# Substitutions in a minibinder against angiotensin-converting enzyme 2

The target is a commelinid protein annotated as angiotensin-converting enzyme 2, possibly a single domain of it.

Target sequence: MGESSSASYIRMVQHLIEQCLLFHMSKDECIEALSKHANIKPVITSTVWKELEKENKEFFRAYMKDQEEKALEMEAMERIQKMLAEYAAKDPDNED

Starting minibinder, 80 residues: MSEQEQMLERLREFFVEDGVDPDDFDALVAIERARFEGEDDGPFSEDEQETLDRVEDVLGEELAEGLIGALNFIFALMAQ

Here is the predicted structure of the unmutated complex.
Amino acid sequence: MGESSSASYIRMVQHLIEQCLLFHMSKDECIEALSKHANIKPVITSTVWKELEKENKEFFRAYMKDQEEKALEMEAMERIQKMLAEYAAKDPDNED
Amino acid sequence: MSEQEQMLERLREFFVEDGVDPDDFDALVAIERARFEGEDDGPFSEDEQETLDRVEDVLGEELAEGLIGALNFIFALMAQ
Repeated sequence: MGESSSASYIRMVQHLIEQCLLFHMSKDECIEALSKHANIKPVITSTVWKELEKENKEFFRAYMKDQEEKALEMEAMERIQKMLAEYAAKDPDNED
Repeated sequence: MSEQEQMLERLREFFVEDGVDPDDFDALVAIERARFEGEDDGPFSEDEQETLDRVEDVLGEELAEGLIGALNFIFALMAQ
């Protein structure tokens, strides 16, 4: 019969969240990945994430801003790539 | 050093500090990597079970399951 340690479990979850942050994952991506692959209940991940935010407000403010900026940049790049692909694939017009 | 190796090293430090024998941790990584990659889906060998039992004796059932989950998370995150 094994013994559990709730404090050690929470520290492990915090550690895994920190690794998610190193990979630039959003909060929702973290919750999903830890639930799917590590069988960690989303409520636990969300609670630990919230506590990390309270203890590291400036870091998370910058992190969330960076995530938002990268998302906007990716959307703009995708729009440009679609425009370029559309022009490249367009049939030449027979104009004289 | 690869990003997977860095993540595994950080996890190793965490659990060794909690009392897991480093050799047992390394063996567990090999066990779980083989299973994640689909090379081994049979029952655990005697040596593998002994490794799992020692880790569970140190951490308790819940945290030992958590360690295995953390390994699978790392492998999944790095899987391309």

The site is mostly helical. The target's Met12, Leu16, Cys20, Phe23 and Leu34 form a greasy surface, accompanied by the more polar Ser8, Tyr9, Arg11, His15, Gln19 and His37. The binder meets it with helices 1 and 4.

All structures and outcomes here are computed predictions about the interface, not measurements. Each round makes one substitution in the parent, the best design so far.

## Round 1: tyrosine in place of Phe73

With tyrosine in place of Phe73, the interface is predicted to become far weaker. The phenylalanine, on helix 4, packs against the target's Leu16, Cys20, Ala33 and Leu34, whereas the variant finds no reliable pose. This nonpolar pocket probably cannot accommodate a hydroxyl.

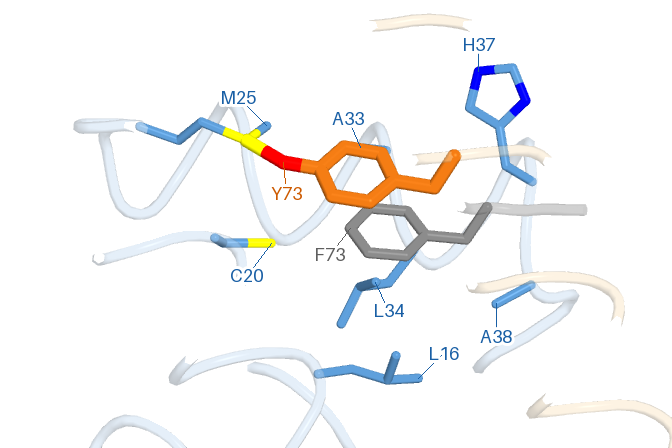
Tyrosine (orange) in place of Phe73 (gray), with target residues in blue, including Leu16, Cys20 and Leu34. Dashes in these pictures mark polar contacts in a single prediction; only those that persist from model to model count as bonds in the text.

## Round 2: asparagine in place of Phe14

The computed outcome of asparagine in place of Phe14 is a large loss. The ring on helix 1 lies against the target's Arg11 and Met12, and the variant cannot be placed with confidence. Asparagine may be too short to make useful contacts here.

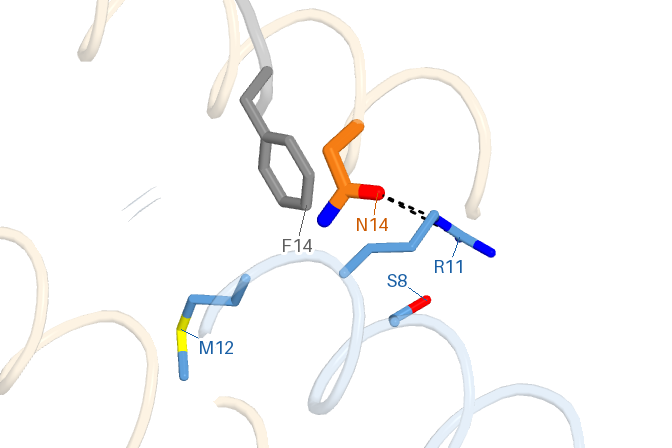
Asparagine in place of Phe14, with the target's Ser8, Arg11 and Met12.

## Round 3: alanine in place of Phe73

For alanine in place of Phe73, predicted affinity declines steeply. No convincing complex forms, presumably because a methyl group leaves the pocket around the target's Leu16 and Leu34 empty. Together with the tyrosine result, this suggests a close, nonpolar fit.

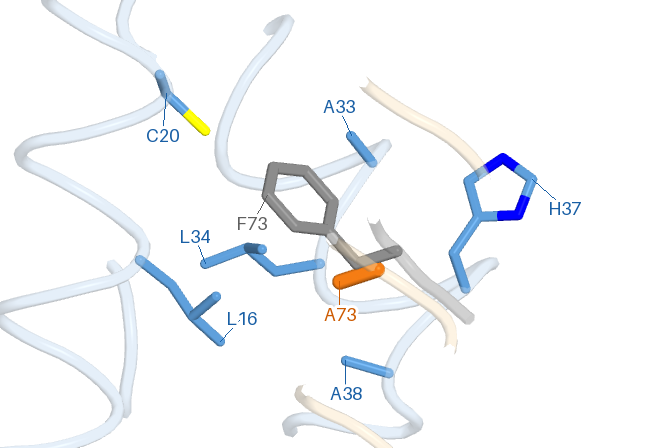
Alanine in place of Phe73, with the target's Leu16, Cys20, Ala33 and Leu34.

## Round 4: alanine in place of Glu3

With alanine in place of Glu3, modelled binding seems about level with the parent, which is retained. Position 3, on helix 1, stops packing against the target's Phe23, and binder Leu77 loses the target's Met25. Neither contact appears to matter much.

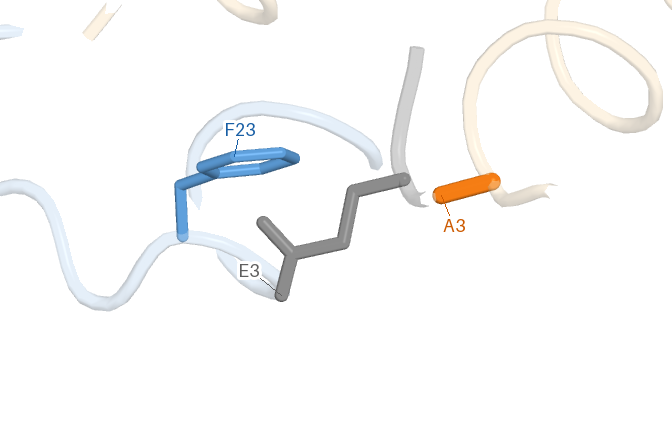
Alanine in place of Glu3, with the target's Phe23.

## Round 5: asparagine in place of Arg10

Asparagine in place of Arg10 brings no real change in predicted affinity and is not kept. The arginine on helix 1 only grazes the target's His15, Gln19 and Leu22, and asparagine still brushes the first two. There is apparently little to lose.

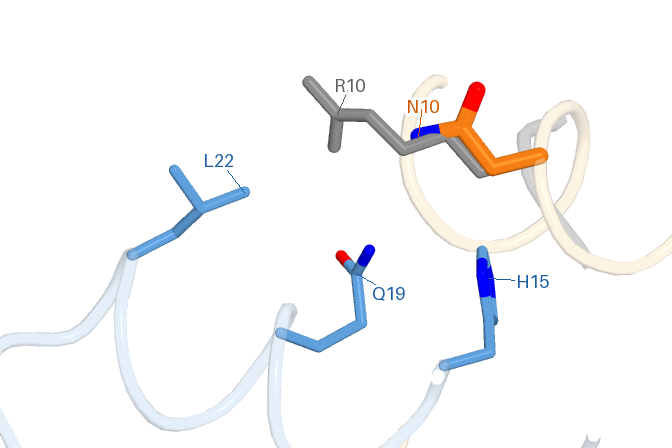
Asparagine in place of Arg10, with the target's His15, Gln19 and Leu22.

## Round 6: valine in place of Phe14

With valine in place of Phe14, the modelled interface becomes much weaker. Packing on the target's Arg11 and Met12 gives way to an uncertain pose. Like asparagine, valine is short and a mediocre helix former, so hydrophobicity alone seems insufficient.

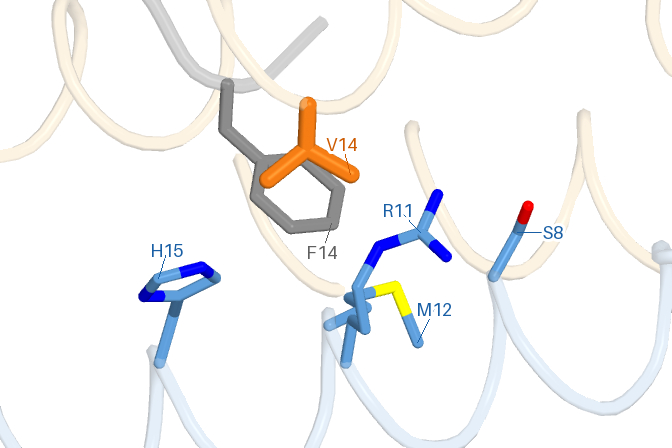
Valine in place of Phe14, with the target's Ser8, Arg11, Met12 and His15.

## Round 7: isoleucine in place of Asp40

The predicted result of isoleucine in place of Asp40 is an improvement, and this variant becomes the parent. Neither side chain makes steady contact with the target from this binder loop, so the contacts do not explain the gain.

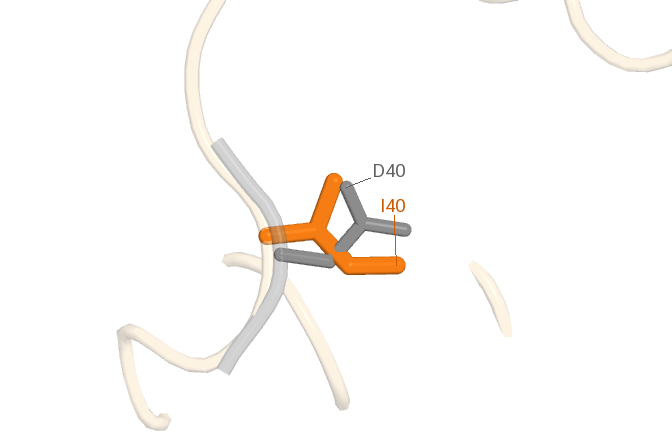
Isoleucine in place of Asp40, with no target residue near enough to draw.

## Round 8: leucine in place of Asn72

For leucine in place of Asn72, computed affinity falls sharply. The asparagine on helix 4 packs against the target's His37 and hydrogen-bonds to its backbone, while leucine only skims it. Binder Phe73 gains contact with His37, but that apparently cannot replace the hydrogen bond.

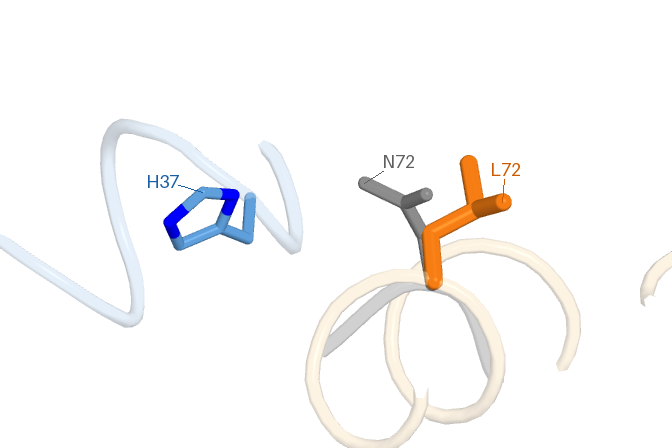
Leucine in place of Asn72, with the target's His37.

## Round 9: isoleucine in place of Leu63

With isoleucine in place of Leu63, predicted binding is far poorer than the parent's. Leucine, on helix 4, rests on the target's Ser8 and Tyr9, but its isomer yields no dependable pose. Shape probably matters, since isoleucine branches closer to the backbone.

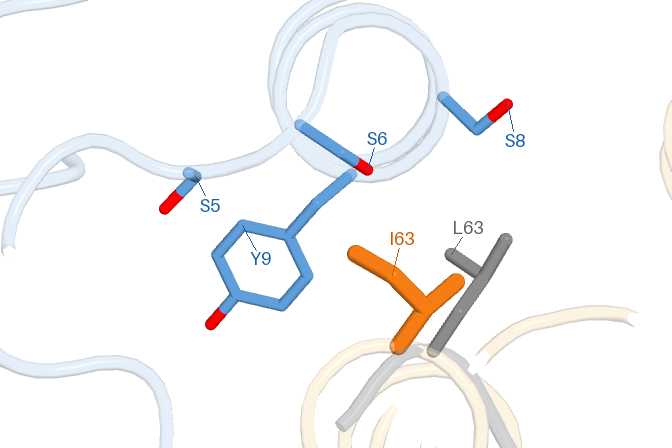
Isoleucine in place of Leu63, with the target's Ser8 and Tyr9.

## Round 10: tryptophan in place of Glu3

Tryptophan in place of Glu3 gives a large loss in predicted affinity. In this parent the glutamate hardly reaches the target's Phe23, yet the variant has no well-defined docking position. Since alanine is tolerated, the indole's bulk is the likely problem.

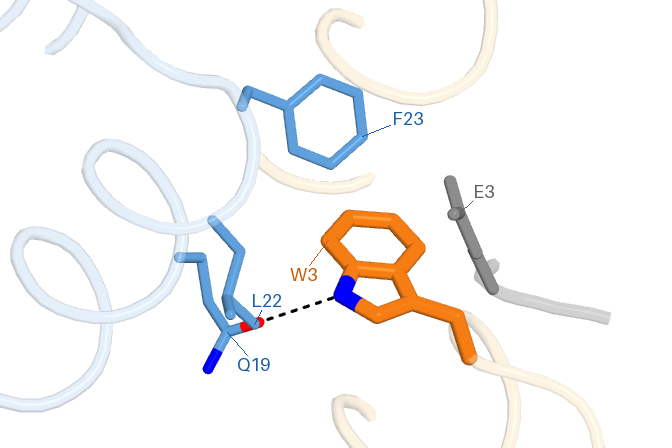
Tryptophan in place of Glu3, with the target's Gln19, Leu22 and Phe23.

## Round 11: serine in place of Ala76

With serine in place of Ala76, the interface is expected to weaken. Both residues pack against the target's His37 from helix 4, and serine adds a hydrogen bond to it. That bond may not repay the cost of desolvating a hydroxyl and losing a good helix former.

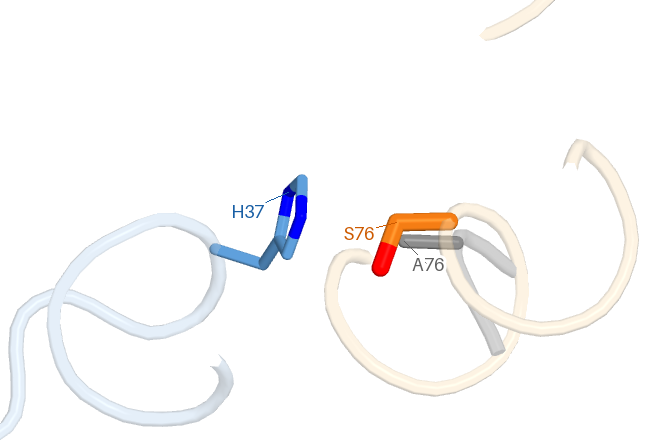
Serine in place of Ala76, with the target's His37.

## Round 12: asparagine in place of Gly66

The modelled outcome of asparagine in place of Gly66 is a loss. Glycine, on helix 4, scarcely meets the target's Tyr9 and Met12, whereas asparagine packs on both. Binder Met7 and Leu11 gain contact with the target's His15, and Ala70 with Met12. However, binder Phe14, Glu62 and Leu63 lose the target's Met12, Tyr9 and Ser8, respectively, so the added side chain may shift the helices unfavorably.

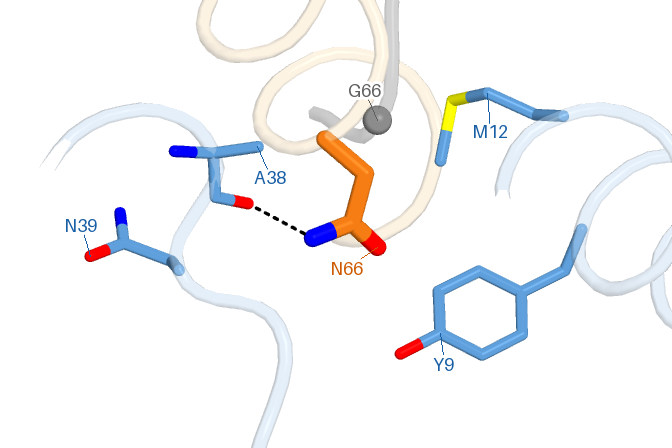
Asparagine in place of Gly66, with the target's Tyr9 and Met12.

## Round 13: alanine in place of Leu77

For alanine in place of Leu77, predicted affinity drops steeply. Leucine covers the target's Phe23 and Met25 near the end of helix 4, and trimming it leaves the pose unresolved. This patch seems to need a sizeable hydrophobic partner.

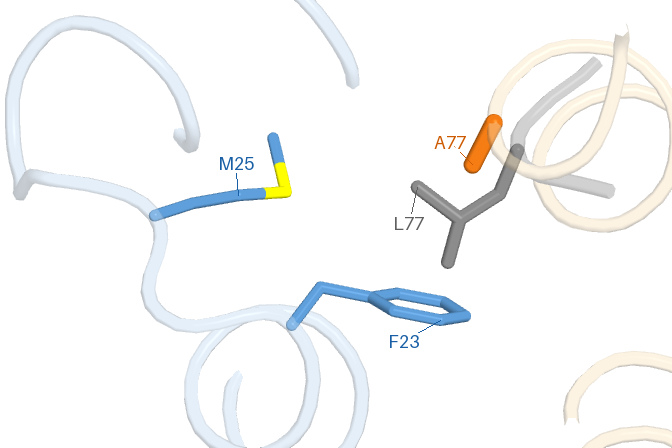
Alanine in place of Leu77, with the target's Phe23 and Met25.

## Round 14: tyrosine in place of Phe15

With tyrosine in place of Phe15, computed binding is much weaker than the parent's. The phenylalanine on helix 1 packs on the target's Met12, but the variant has no trustworthy placement. The hydroxyl may be crowded or buried without a partner.

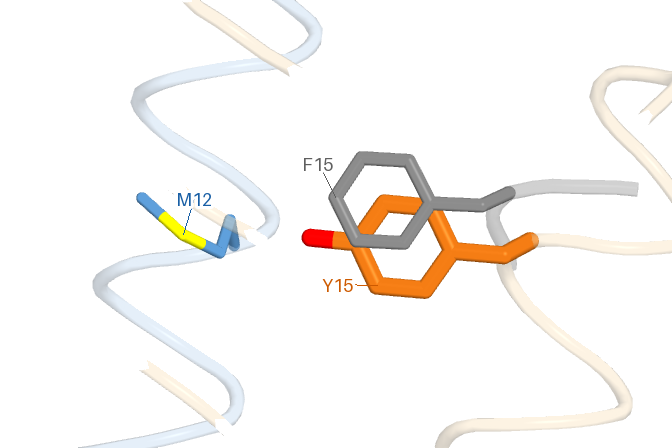
Tyrosine in place of Phe15, with the target's Met12.

## Round 15: glutamine in place of Leu63

Glutamine in place of Leu63 brings a large predicted loss of affinity. The packing on the target's Ser8 and Tyr9 is replaced by no credible arrangement. With isoleucine also disfavored, leucine's shape and nonpolar character both seem to count.

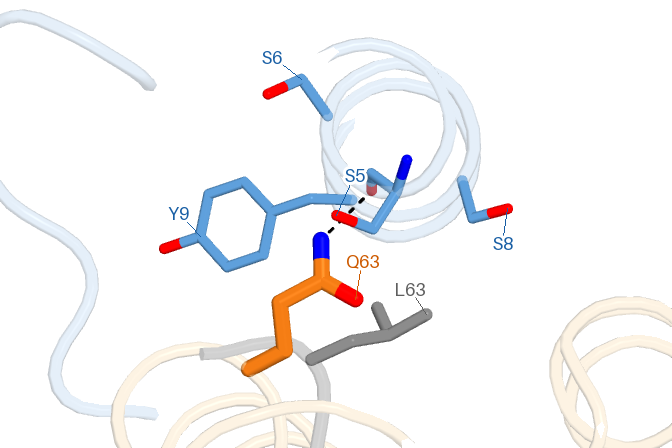
Glutamine in place of Leu63, with the target's Ser8 and Tyr9.

## Round 16: arginine in place of Ala76

With arginine in place of Ala76, the predicted interface becomes far weaker. Alanine sits against the target's His37, while the arginine variant fails to dock convincingly. A long, charged side chain probably suits this close contact even less than serine does.

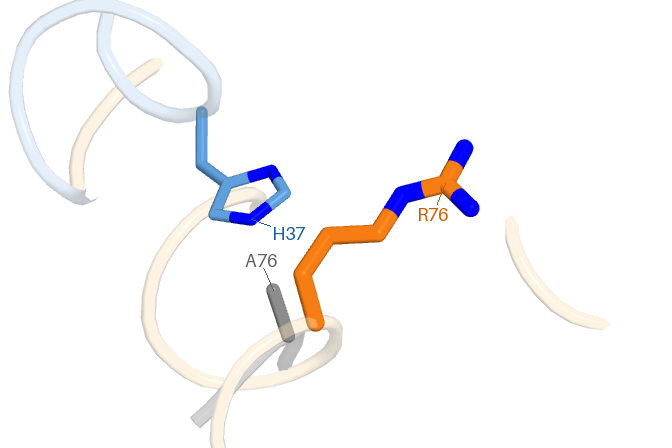
Arginine in place of Ala76, with the target's His37.

## Round 17: alanine in place of Met7

The computed outcome of alanine in place of Met7 is an improvement, and it joins Ile40 in the parent. Methionine, on helix 1, packs on the target's Gln19 and Phe23. Alanine keeps Gln19 and adds a backbone hydrogen bond to His15.

Binder Leu11 now packs on the target's His15, while Phe14 gains a backbone hydrogen bond and Glu17 a salt bridge, both to the target's Arg11. Binder Phe14 and Glu62 lose the target's Met12 and Tyr9, respectively. The smaller residue plausibly lets helix 1 settle into a better position.

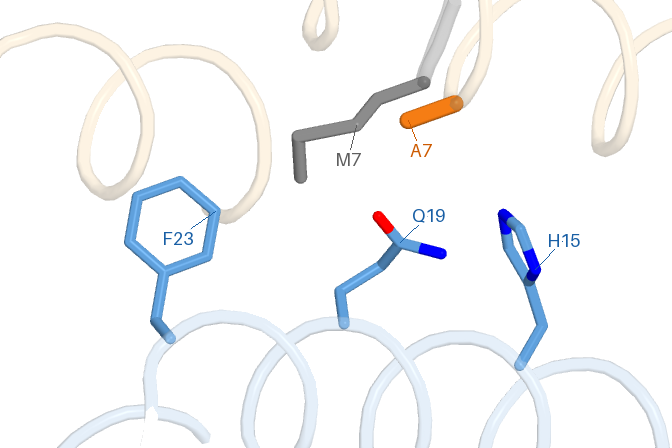
Alanine in place of Met7, with the target's His15, Gln19 and Phe23.

## Round 18: glutamine in place of Phe14

For glutamine in place of Phe14, predicted affinity improves, and the substitution is kept. In this parent phenylalanine packs on the target's Arg11 and His15, with a backbone hydrogen bond to Arg11. Glutamine retains the Arg11 packing and hydrogen-bonds instead to the backbone of the target's Ser8.

Binder Glu3 and Gln4 gain hydrogen bonds to the target's Gln19, the former involving backbone, and Glu3 packs on Leu22. Binder Ala7 and Arg10 lose their His15 contacts, and Glu17 its salt bridge. Glutamine may have the reach and helical preference that asparagine and valine lack, although those were tested in an earlier parent.

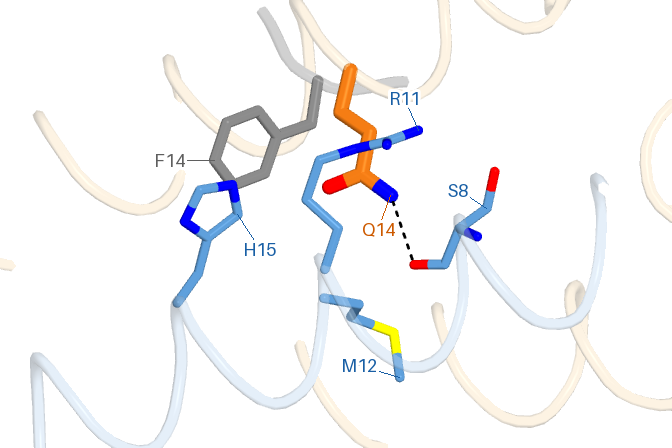
Glutamine in place of Phe14, with the target's Ser8, Arg11, Met12 and His15.

## What this target wants from a binder

The best design carries Ala7, Gln14 and Ile40. It has a confidently modelled interface and is predicted to bind far better than the starting design.

Final sequence: MSEQEQALERLREQFVEDGVDPDDFDALVAIERARFEGEIDGPFSEDEQETLDRVEDVLGEELAEGLIGALNFIFALMAQ

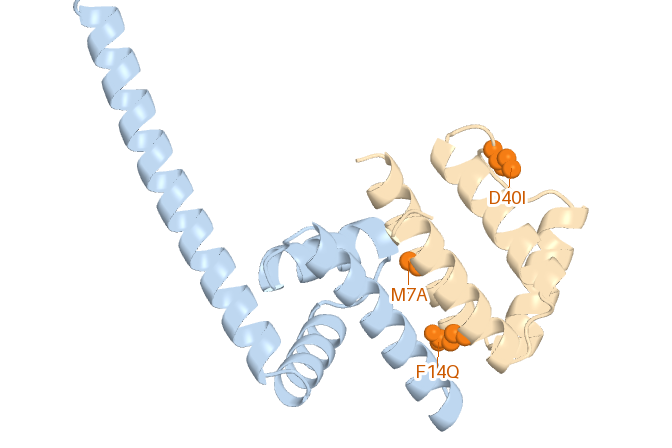
The final complex, with the target pale blue, the binder pale orange and side chains that differ from the start as orange spheres.

The predictions favor well-fitted hydrophobic anchors on the binder: Phe73 against the target's Leu16, Cys20 and Leu34, Leu77 on Phe23, Leu63 on Ser8 and Tyr9, and Phe15 on Met12. Beside the target's His37, they favor the binder's hydrogen-bonding Asn72 and small, nonpolar Ala76.

Elsewhere on the binder, they prefer small residues at 7 and 66 and, with Ala7 present, a long, neutral polar side chain at 14. Isoleucine at 40 helps for reasons the interface does not reveal.

They disfavor hydroxyls on the aromatic anchors, trimming 73 or 77, early branching or polarity at 63, short side chains at 14, and great bulk at 3 or 76. An added contact is no guarantee of a predicted gain, as Ser76 and Asn66 show.